User: The target is a putative U5 small nuclear ribonucleoprotein helicase from Spirurina.

Target sequence: MAHVCLEKVLWCLQATELGRIASHFYCTYETMQTYNQLLKATATEIDLFRIFSMSAEFKHIMVREEEKLELQKLAEHVPVPIKESLEESSAKVNVLLQAYISQLKLEGFALQSDMVFISQSAGRLFRALFEIVLWRGWAHLAQVCDFL

Starting minibinder: MSDEFDNMSDEEFVEYFKEQSDEISNLFEEAKRNGKISDESAEELLDYKEVARDLIKILQALEHIFIRLKISN

Predicted starting complex, target first:
Amino acid sequence: MAHVCLEKVLWCLQATELGRIASHFYCTYETMQTYNQLLKATATEIDLFRIFSMSAEFKHIMVREEEKLELQKLAEHVPVPIKESLEESSAKVNVLLQAYISQLKLEGFALQSDMVFISQSAGRLFRALFEIVLWRGWAHLAQVCDFL
Amino acid sequence: MSDEFDNMSDEEFVEYFKEQSDEISNLFEEAKRNGKISDESAEELLDYKEVARDLIKILQALEHIFIRLKISN
Repeated sequence: MAHVCLEKVLWCLQATELGRIASHFYCTYETMQTYNQLLKATATEIDLFRIFSMSAEFKHIMVREEEKLELQKLAEHVPVPIKESLEESSAKVNVLLQAYISQLKLEGFALQSDMVFISQSAGRLFRALFEIVLWRGWAHLAQVCDFL
Repeated sequence: MSDEFDNMSDEEFVEYFKEQSDEISNLFEEAKRNGKISDESAEELLDYKEVARDLIKILQALEHIFIRLKISN
């Protein structure tokens, strides 16, 4: 304990700073809790898009009946497989983000509006997720420092 | 006084994340050289490095820096 690395003391301050960064990026407590619960070291790209799609910020985004056919078609062309049922709101968020990245054309105006909102939020949310990954690397290292 | 994240360009943000990842890796390698980290712990940290790489690719695609998620489709 007395031999905690000076950098690890700064790491503990950075863990507090990560909470401030999450708030700065307008990430709700619920979203951070979701990311922390679902993110594992074995996460693949499929998992990362799924975890993002479960952000509380997208709770207002629902699958509309008239959108189902278009969402199904879009899901066939996205680069990373959608494992959730397309009836799930999270699957819609996932599909729309990937459609944005792939520059797929959307026909529905409401779908385009939802995609714009998702794309405007995506950068800050993925940055918050990245900070969790960094903090986990630092937390793991700090745990080991007690053996120095 | 200034907020670092408010003033960063997309490229500066990506570089910041790379620098943090490199610093963690350097400190981890030092701990490994000193025999303080088991093979299991080293594998988990390497897994998190791979997650970080995937996230950087996604961030770059979102910020219109070369799209790596869909190169050959």

Reply: Every structure and binding outcome here is predicted, and none is measured.

User: What happens with E to P at position 23 and K to D at position 70 of the binder?

Reply: The mutant comes out behind in the prediction, so the starting design stays. E23 rests against target W138 and K70 against target P79, but the mutant cannot be placed reliably. Proline may disrupt the binder's second helix, though neither replacement is tested alone.

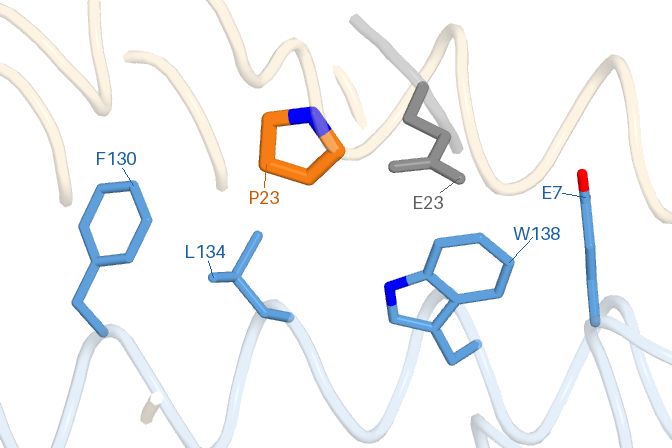
E to P at position 23, overlaid on the earlier pose near target W138, with the old side chain gray, the new one orange and target residues blue. Dashes in these pictures mark polar contacts in a single prediction; the description keeps to bonds found in a majority of the models.

User: And I to L at position 24 with K to V at position 49?

Reply: This pair is predicted to boost binding and becomes the best design so far. L24 keeps isoleucine's contact with target W138 but loses G137, and position 49 has no lasting contact either way. Binder E44 gains target H140, while binder Y48 loses its hydrogen bond to target R136. These shifts don't clearly explain the gain.

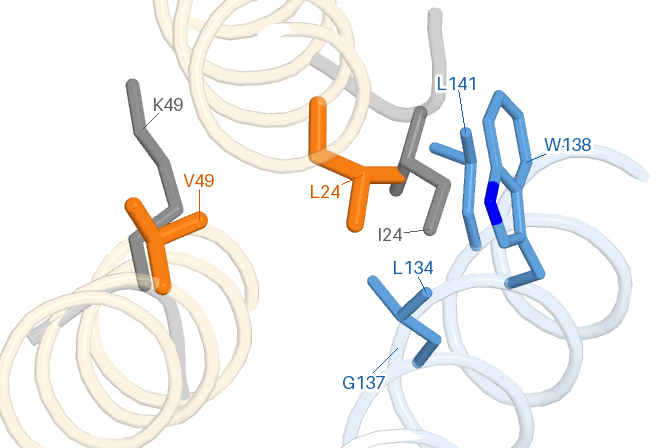
I to L at position 24 and K to V at position 49, with target G137 and W138.

User: What about F to Y at position 17 and D to Y at position 54?

Reply: The modelled interaction is about the same, so neither is kept. Y17 retains target R127 and F130 but loses L134. Y54 removes a negative charge beside target E45 and adds contact with T44 and L48, without a net benefit.

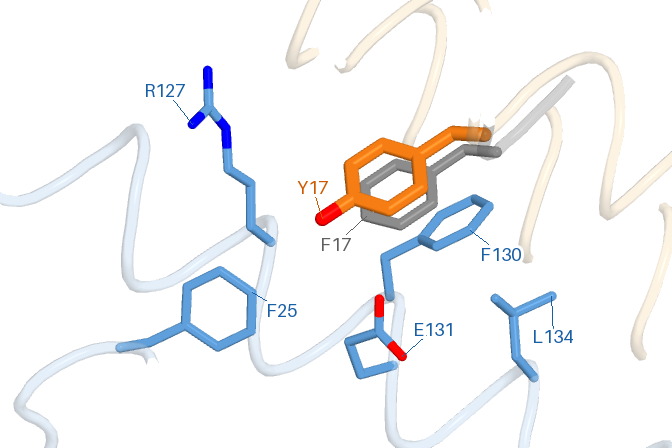
F to Y at position 17, near target R127, F130 and L134.

User: L to M at position 27 and L to Q at position 45?

Reply: Predicted binding holds level, and the best design so far stands. M27 reaches target L141 as well as W138, while the polar Q45 keeps target H140 but gives up L141. The changes may offset each other.

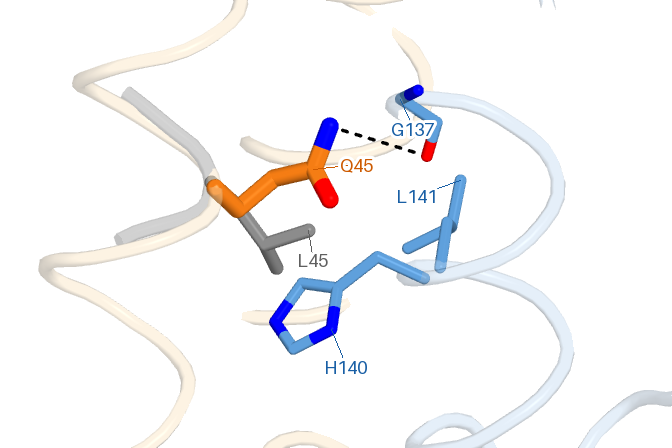
L to Q at position 45, beside target H140 and L141.

User: How does A to Y at position 52 fare with I to M at position 65?

Reply: The pair is expected to hurt and is dropped. Y52 extends from target F130 to L134, while M65 keeps target Y100 but trades I101 for Q103. Tyrosine may be too bulky, or methionine may fit less snugly than isoleucine.

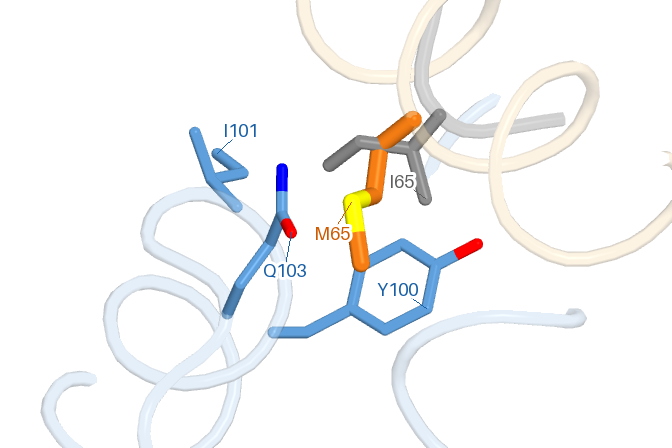
I to M at position 65, with target Y100, I101 and Q103.

User: Suppose we make A to L at position 52 and R to L at position 68.

Reply: The modelled interaction gets stronger, making this the best design so far. Alanine touches only target F130, whereas L52 also meets V133 and L134. R68 grazes target Q103, and L68 makes no lasting contact. Leucine plausibly fills hydrophobic space at 52, but the credit cannot be separated.

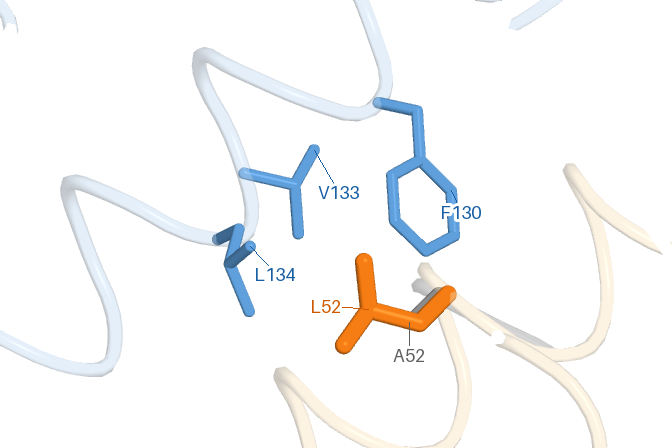
A to L at position 52, against target F130, V133 and L134.

User: F to R at position 5 with L to M at position 55?

Reply: This is predicted to diminish binding sharply, so both are discarded. R5 loses a backbone hydrogen bond to target R127 and forms salt bridges with E17 and E131, but lies near the similarly charged target R20. M55 keeps target L48, F126, L129 and F130 but loses V133. Charge repulsion or looser hydrophobic packing could be responsible.

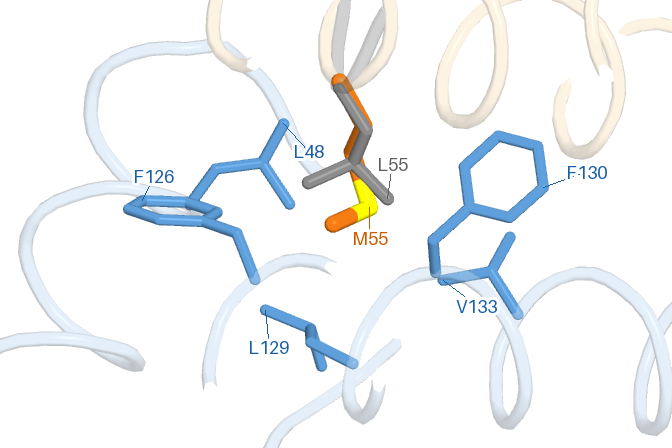
L to M at position 55, among target L48, F126, F130 and V133.

User: What do M to I at position 8 and D to S at position 54 do?

Reply: They leave predicted affinity essentially unchanged and aren't adopted. I8 loses methionine's faint contact with target R127, and S54 only brushes target E45 and L48. Removing the charge beside E45 again brings no evident reward.

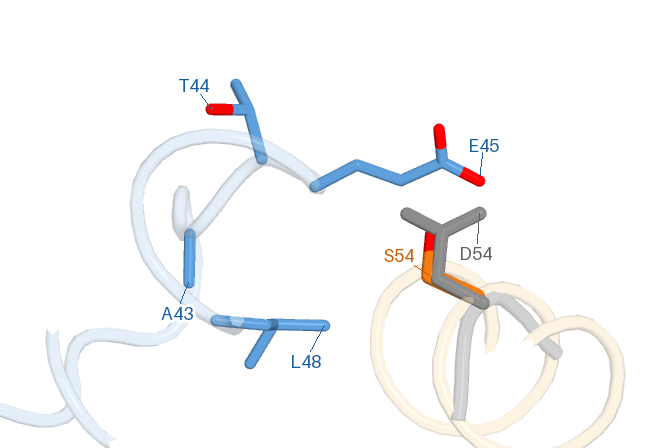
D to S at position 54, near target E45 and L48.

User: And S to T at position 21 alone?

Reply: It is expected to enhance affinity and joins the best design so far. Serine has no stable contact, while threonine lightly touches target F130. Binder F17, L27 and F28 gain target R127, W138 and G137 respectively, though F13 and E44 lose contacts. The added methyl group may subtly reseat the second helix.

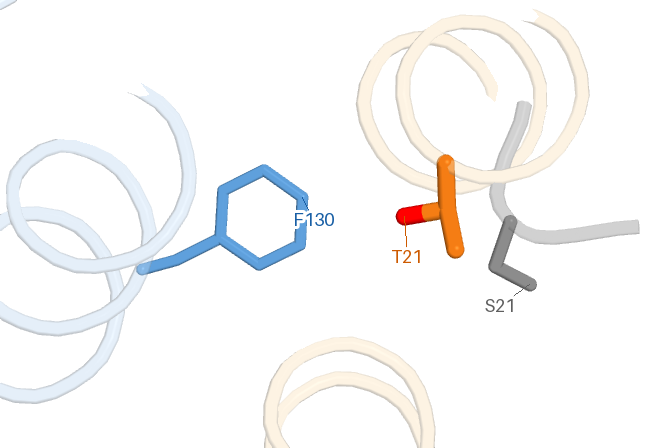
S to T at position 21, beside target F130.

User: D to K at position 3 and V to L at position 51?

Reply: The prediction is about even, so nothing carries forward. Position 3 stays off the target. L51 adds target L39 to valine's A43, L48 and V133, but binder F28 loses target G137 and L141.

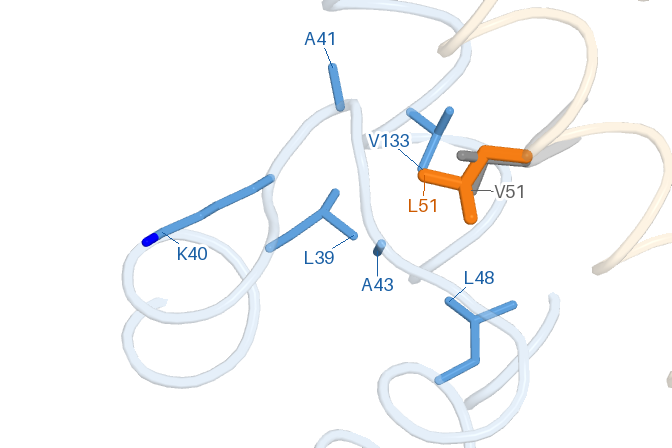
V to L at position 51, with target L39, A43, L48 and V133.

User: What of Q to H at position 20 and L to V at position 24?

Reply: The modelled interaction gets weaker, and the mutant is set aside. The binder takes a different pose, with H20 losing target L134 and V24 leaving target W138 to graze V144. Valine may be too short to hold that patch, though histidine could also contribute.

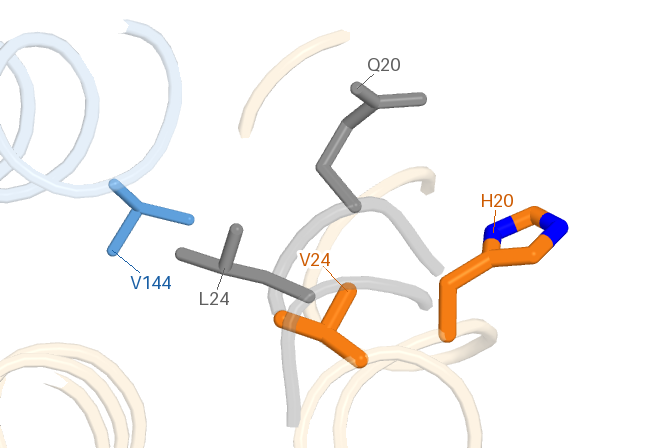
L to V at position 24 and Q to H at position 20, with target V144 and the old binder overlaid on the new pose.

User: E to D at position 23 with L to Y at position 68?

Reply: These are expected to reduce affinity and aren't kept. Position 23 has no lasting contact before or after, and Y68 loses leucine's faint touch on target Q103. Binder F17, L27 and F28 lose the contacts that arrived with T21. The effect seems indirect, perhaps because aspartate favors helices less than glutamate.

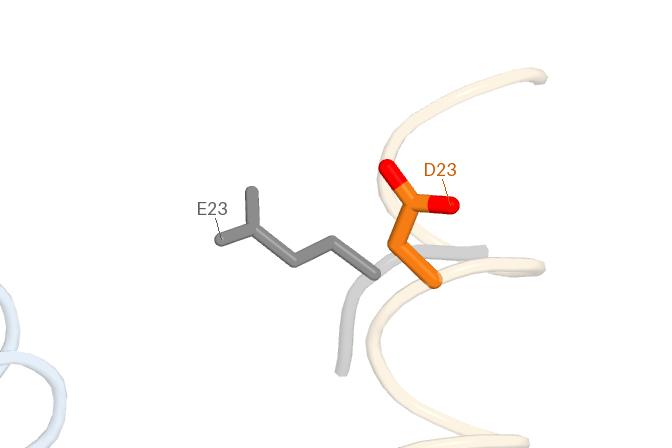
E to D at position 23, with the old binder overlaid on the new pose and no target residue near enough to draw.

User: How about L to T at position 55 and F to Y at position 66?

Reply: The mutant falls behind in the prediction and is dropped. T55 retains target F126 and F130 but loses L48, L129 and V133, while either ring at 66 just skims target Y100. A small, polar threonine probably underfills the hydrophobic pocket.

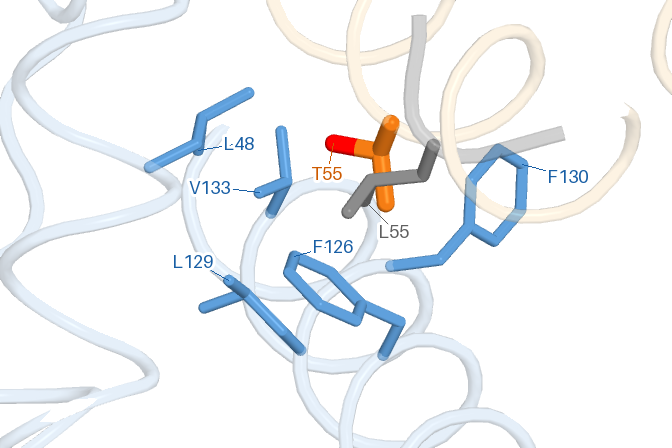
L to T at position 55, among target L48, F126, L129, F130 and V133.

User: I to K at position 56 with I to M at position 65?

Reply: Predicted binding drops steeply, so both isoleucines stay. I56 lies against target F130, and I65 against target Y100, I101 and Q103, but the mutant has no reliable placement. A charge on the hydrophobic face may be costly, although M65 also appears in an earlier losing pair.

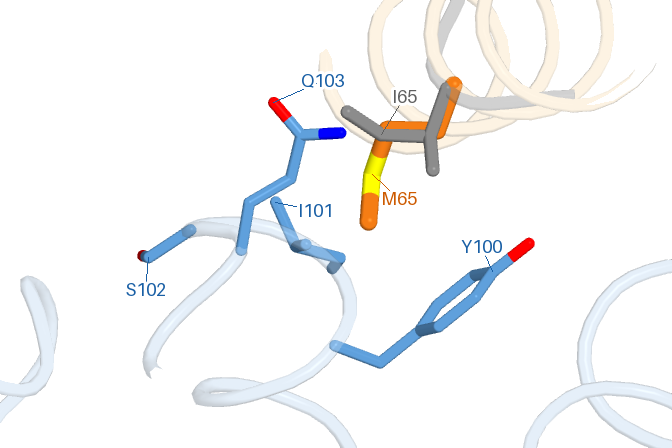
I to M at position 65, overlaid on the earlier pose near target Y100, I101 and Q103.

User: What if we go back, with L to I at position 24?

Reply: Modelled binding is about the same, and leucine stays. I24 touches target G137 as well as W138, while binder F28 loses target G137 and L141. Either isomer serves here, hinting that the earlier gain may owe something to V49.

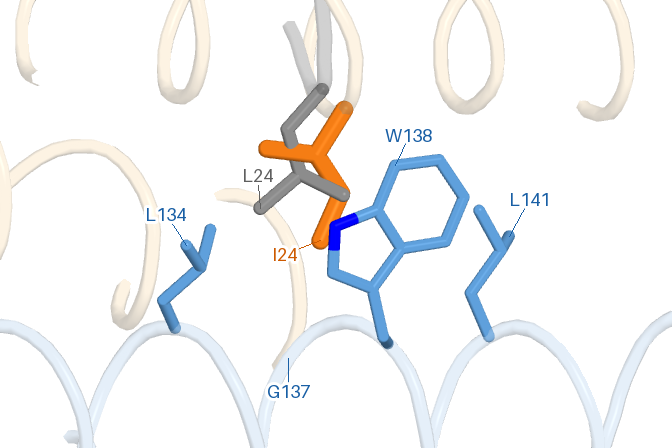
L to I at position 24, next to target G137 and W138.

User: And L to I at position 24 plus I to L at position 37?

Reply: No real change in affinity is expected, so neither is taken up. I24 adds target L134 and G137. In the binder's loop, L37 keeps target V144 but loses C145, and neighboring K36 loses its backbone hydrogen bond to target D146.

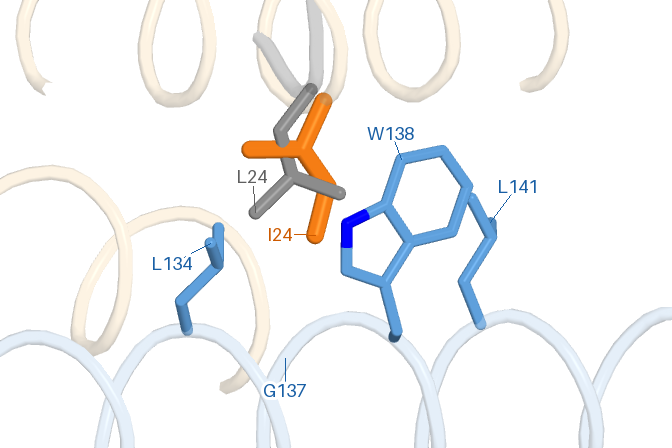
L to I at position 24, with target L134, G137 and W138.

User: F to Y at position 17 with Q to N at position 20?

Reply: This is predicted to diminish binding and is discarded. Y17 keeps target F130 but swaps R127 for L134, while the shorter N20 no longer reaches L134. Since Y17 is tolerated in an earlier pair, losing glutamine is the likelier cause.

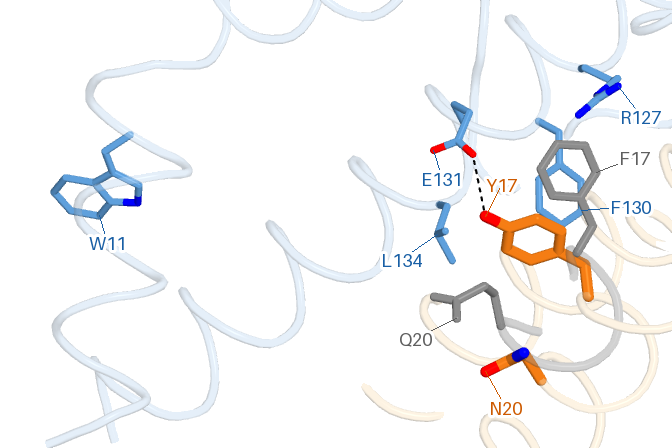
F to Y at position 17 and Q to N at position 20, near target R127, F130 and L134.

User: L to I at position 45 and F to A at position 66?

Reply: The prediction shows a tie, leaving the best design so far in place. I45 preserves contact with target H140 and L141. A66 brushes target Y100 much as phenylalanine does, suggesting the ring adds little.

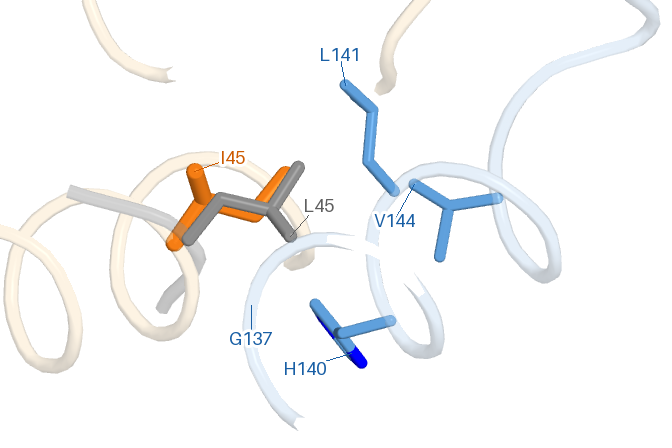
L to I at position 45, beside target H140 and L141.

User: What about D to P at position 54 and L to F at position 62?

Reply: The modelled interaction gets much weaker, and the pair is rejected. P54 touches target E45 and L48, and F62 adds target L97 and F126 to leucine's Y100, I101 and A122. Despite those added contacts, proline may distort the binder's third helix, or the ring may crowd its pocket.

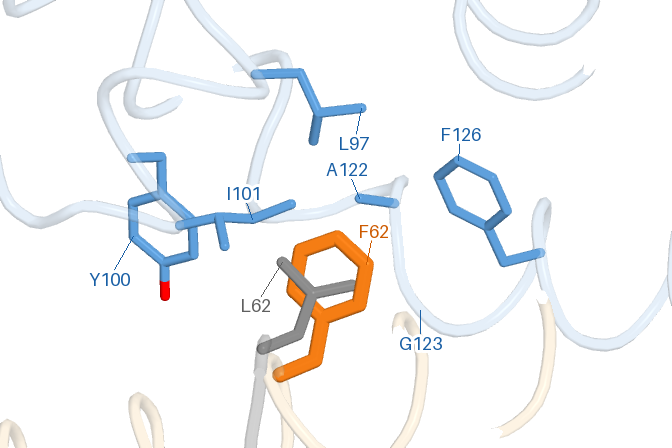
L to F at position 62, among target L97, Y100, I101, A122 and F126.

User: Which design is best overall, and what does this target want?

Reply: The design carrying T21, L24, V49, L52 and L68 comes out far ahead of the start in the prediction, with a confidently modelled interface.

Final sequence: MSDEFDNMSDEEFVEYFKEQTDELSNLFEEAKRNGKISDESAEELLDYVEVLRDLIKILQALEHIFILLKISN

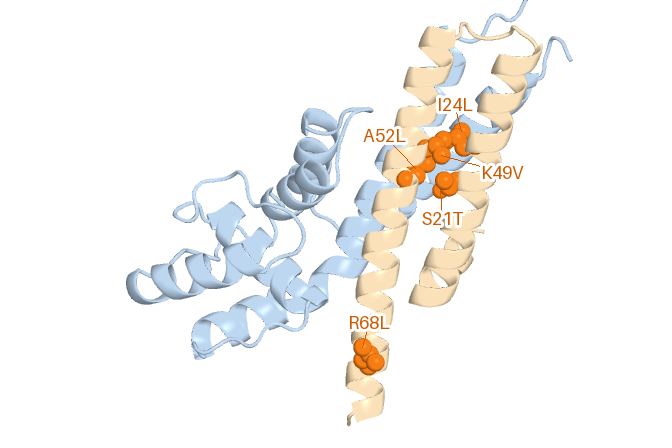
The final complex, with the target pale blue, the binder pale orange and side chains that differ from the start as orange spheres.

The predictions favor a hydrophobic face on the binder's third helix. L52, L55, I56, I58 and L59 cover the patch around target L48, F126, F130 and V133, while L62 and I65 meet target Y100 and I101. Medium-sized, branched side chains suit this face.

On the second helix, they favor threonine at 21, glutamine at 20 against target L134, and leucine or isoleucine at 24 against target W138. Binder F17 lies on target F130, and binder D10 forms a salt bridge with target R127. Positions 3, 8 and 66 look permissive, and position 54 accepts serine or tyrosine.

Mostly on the evidence of paired replacements, the predictions argue against proline within helices, charged or small polar residues on the hydrophobic face, aromatic rings at 52 or 62, methionine at 55 or 65, and shorter side chains at 20 or 24.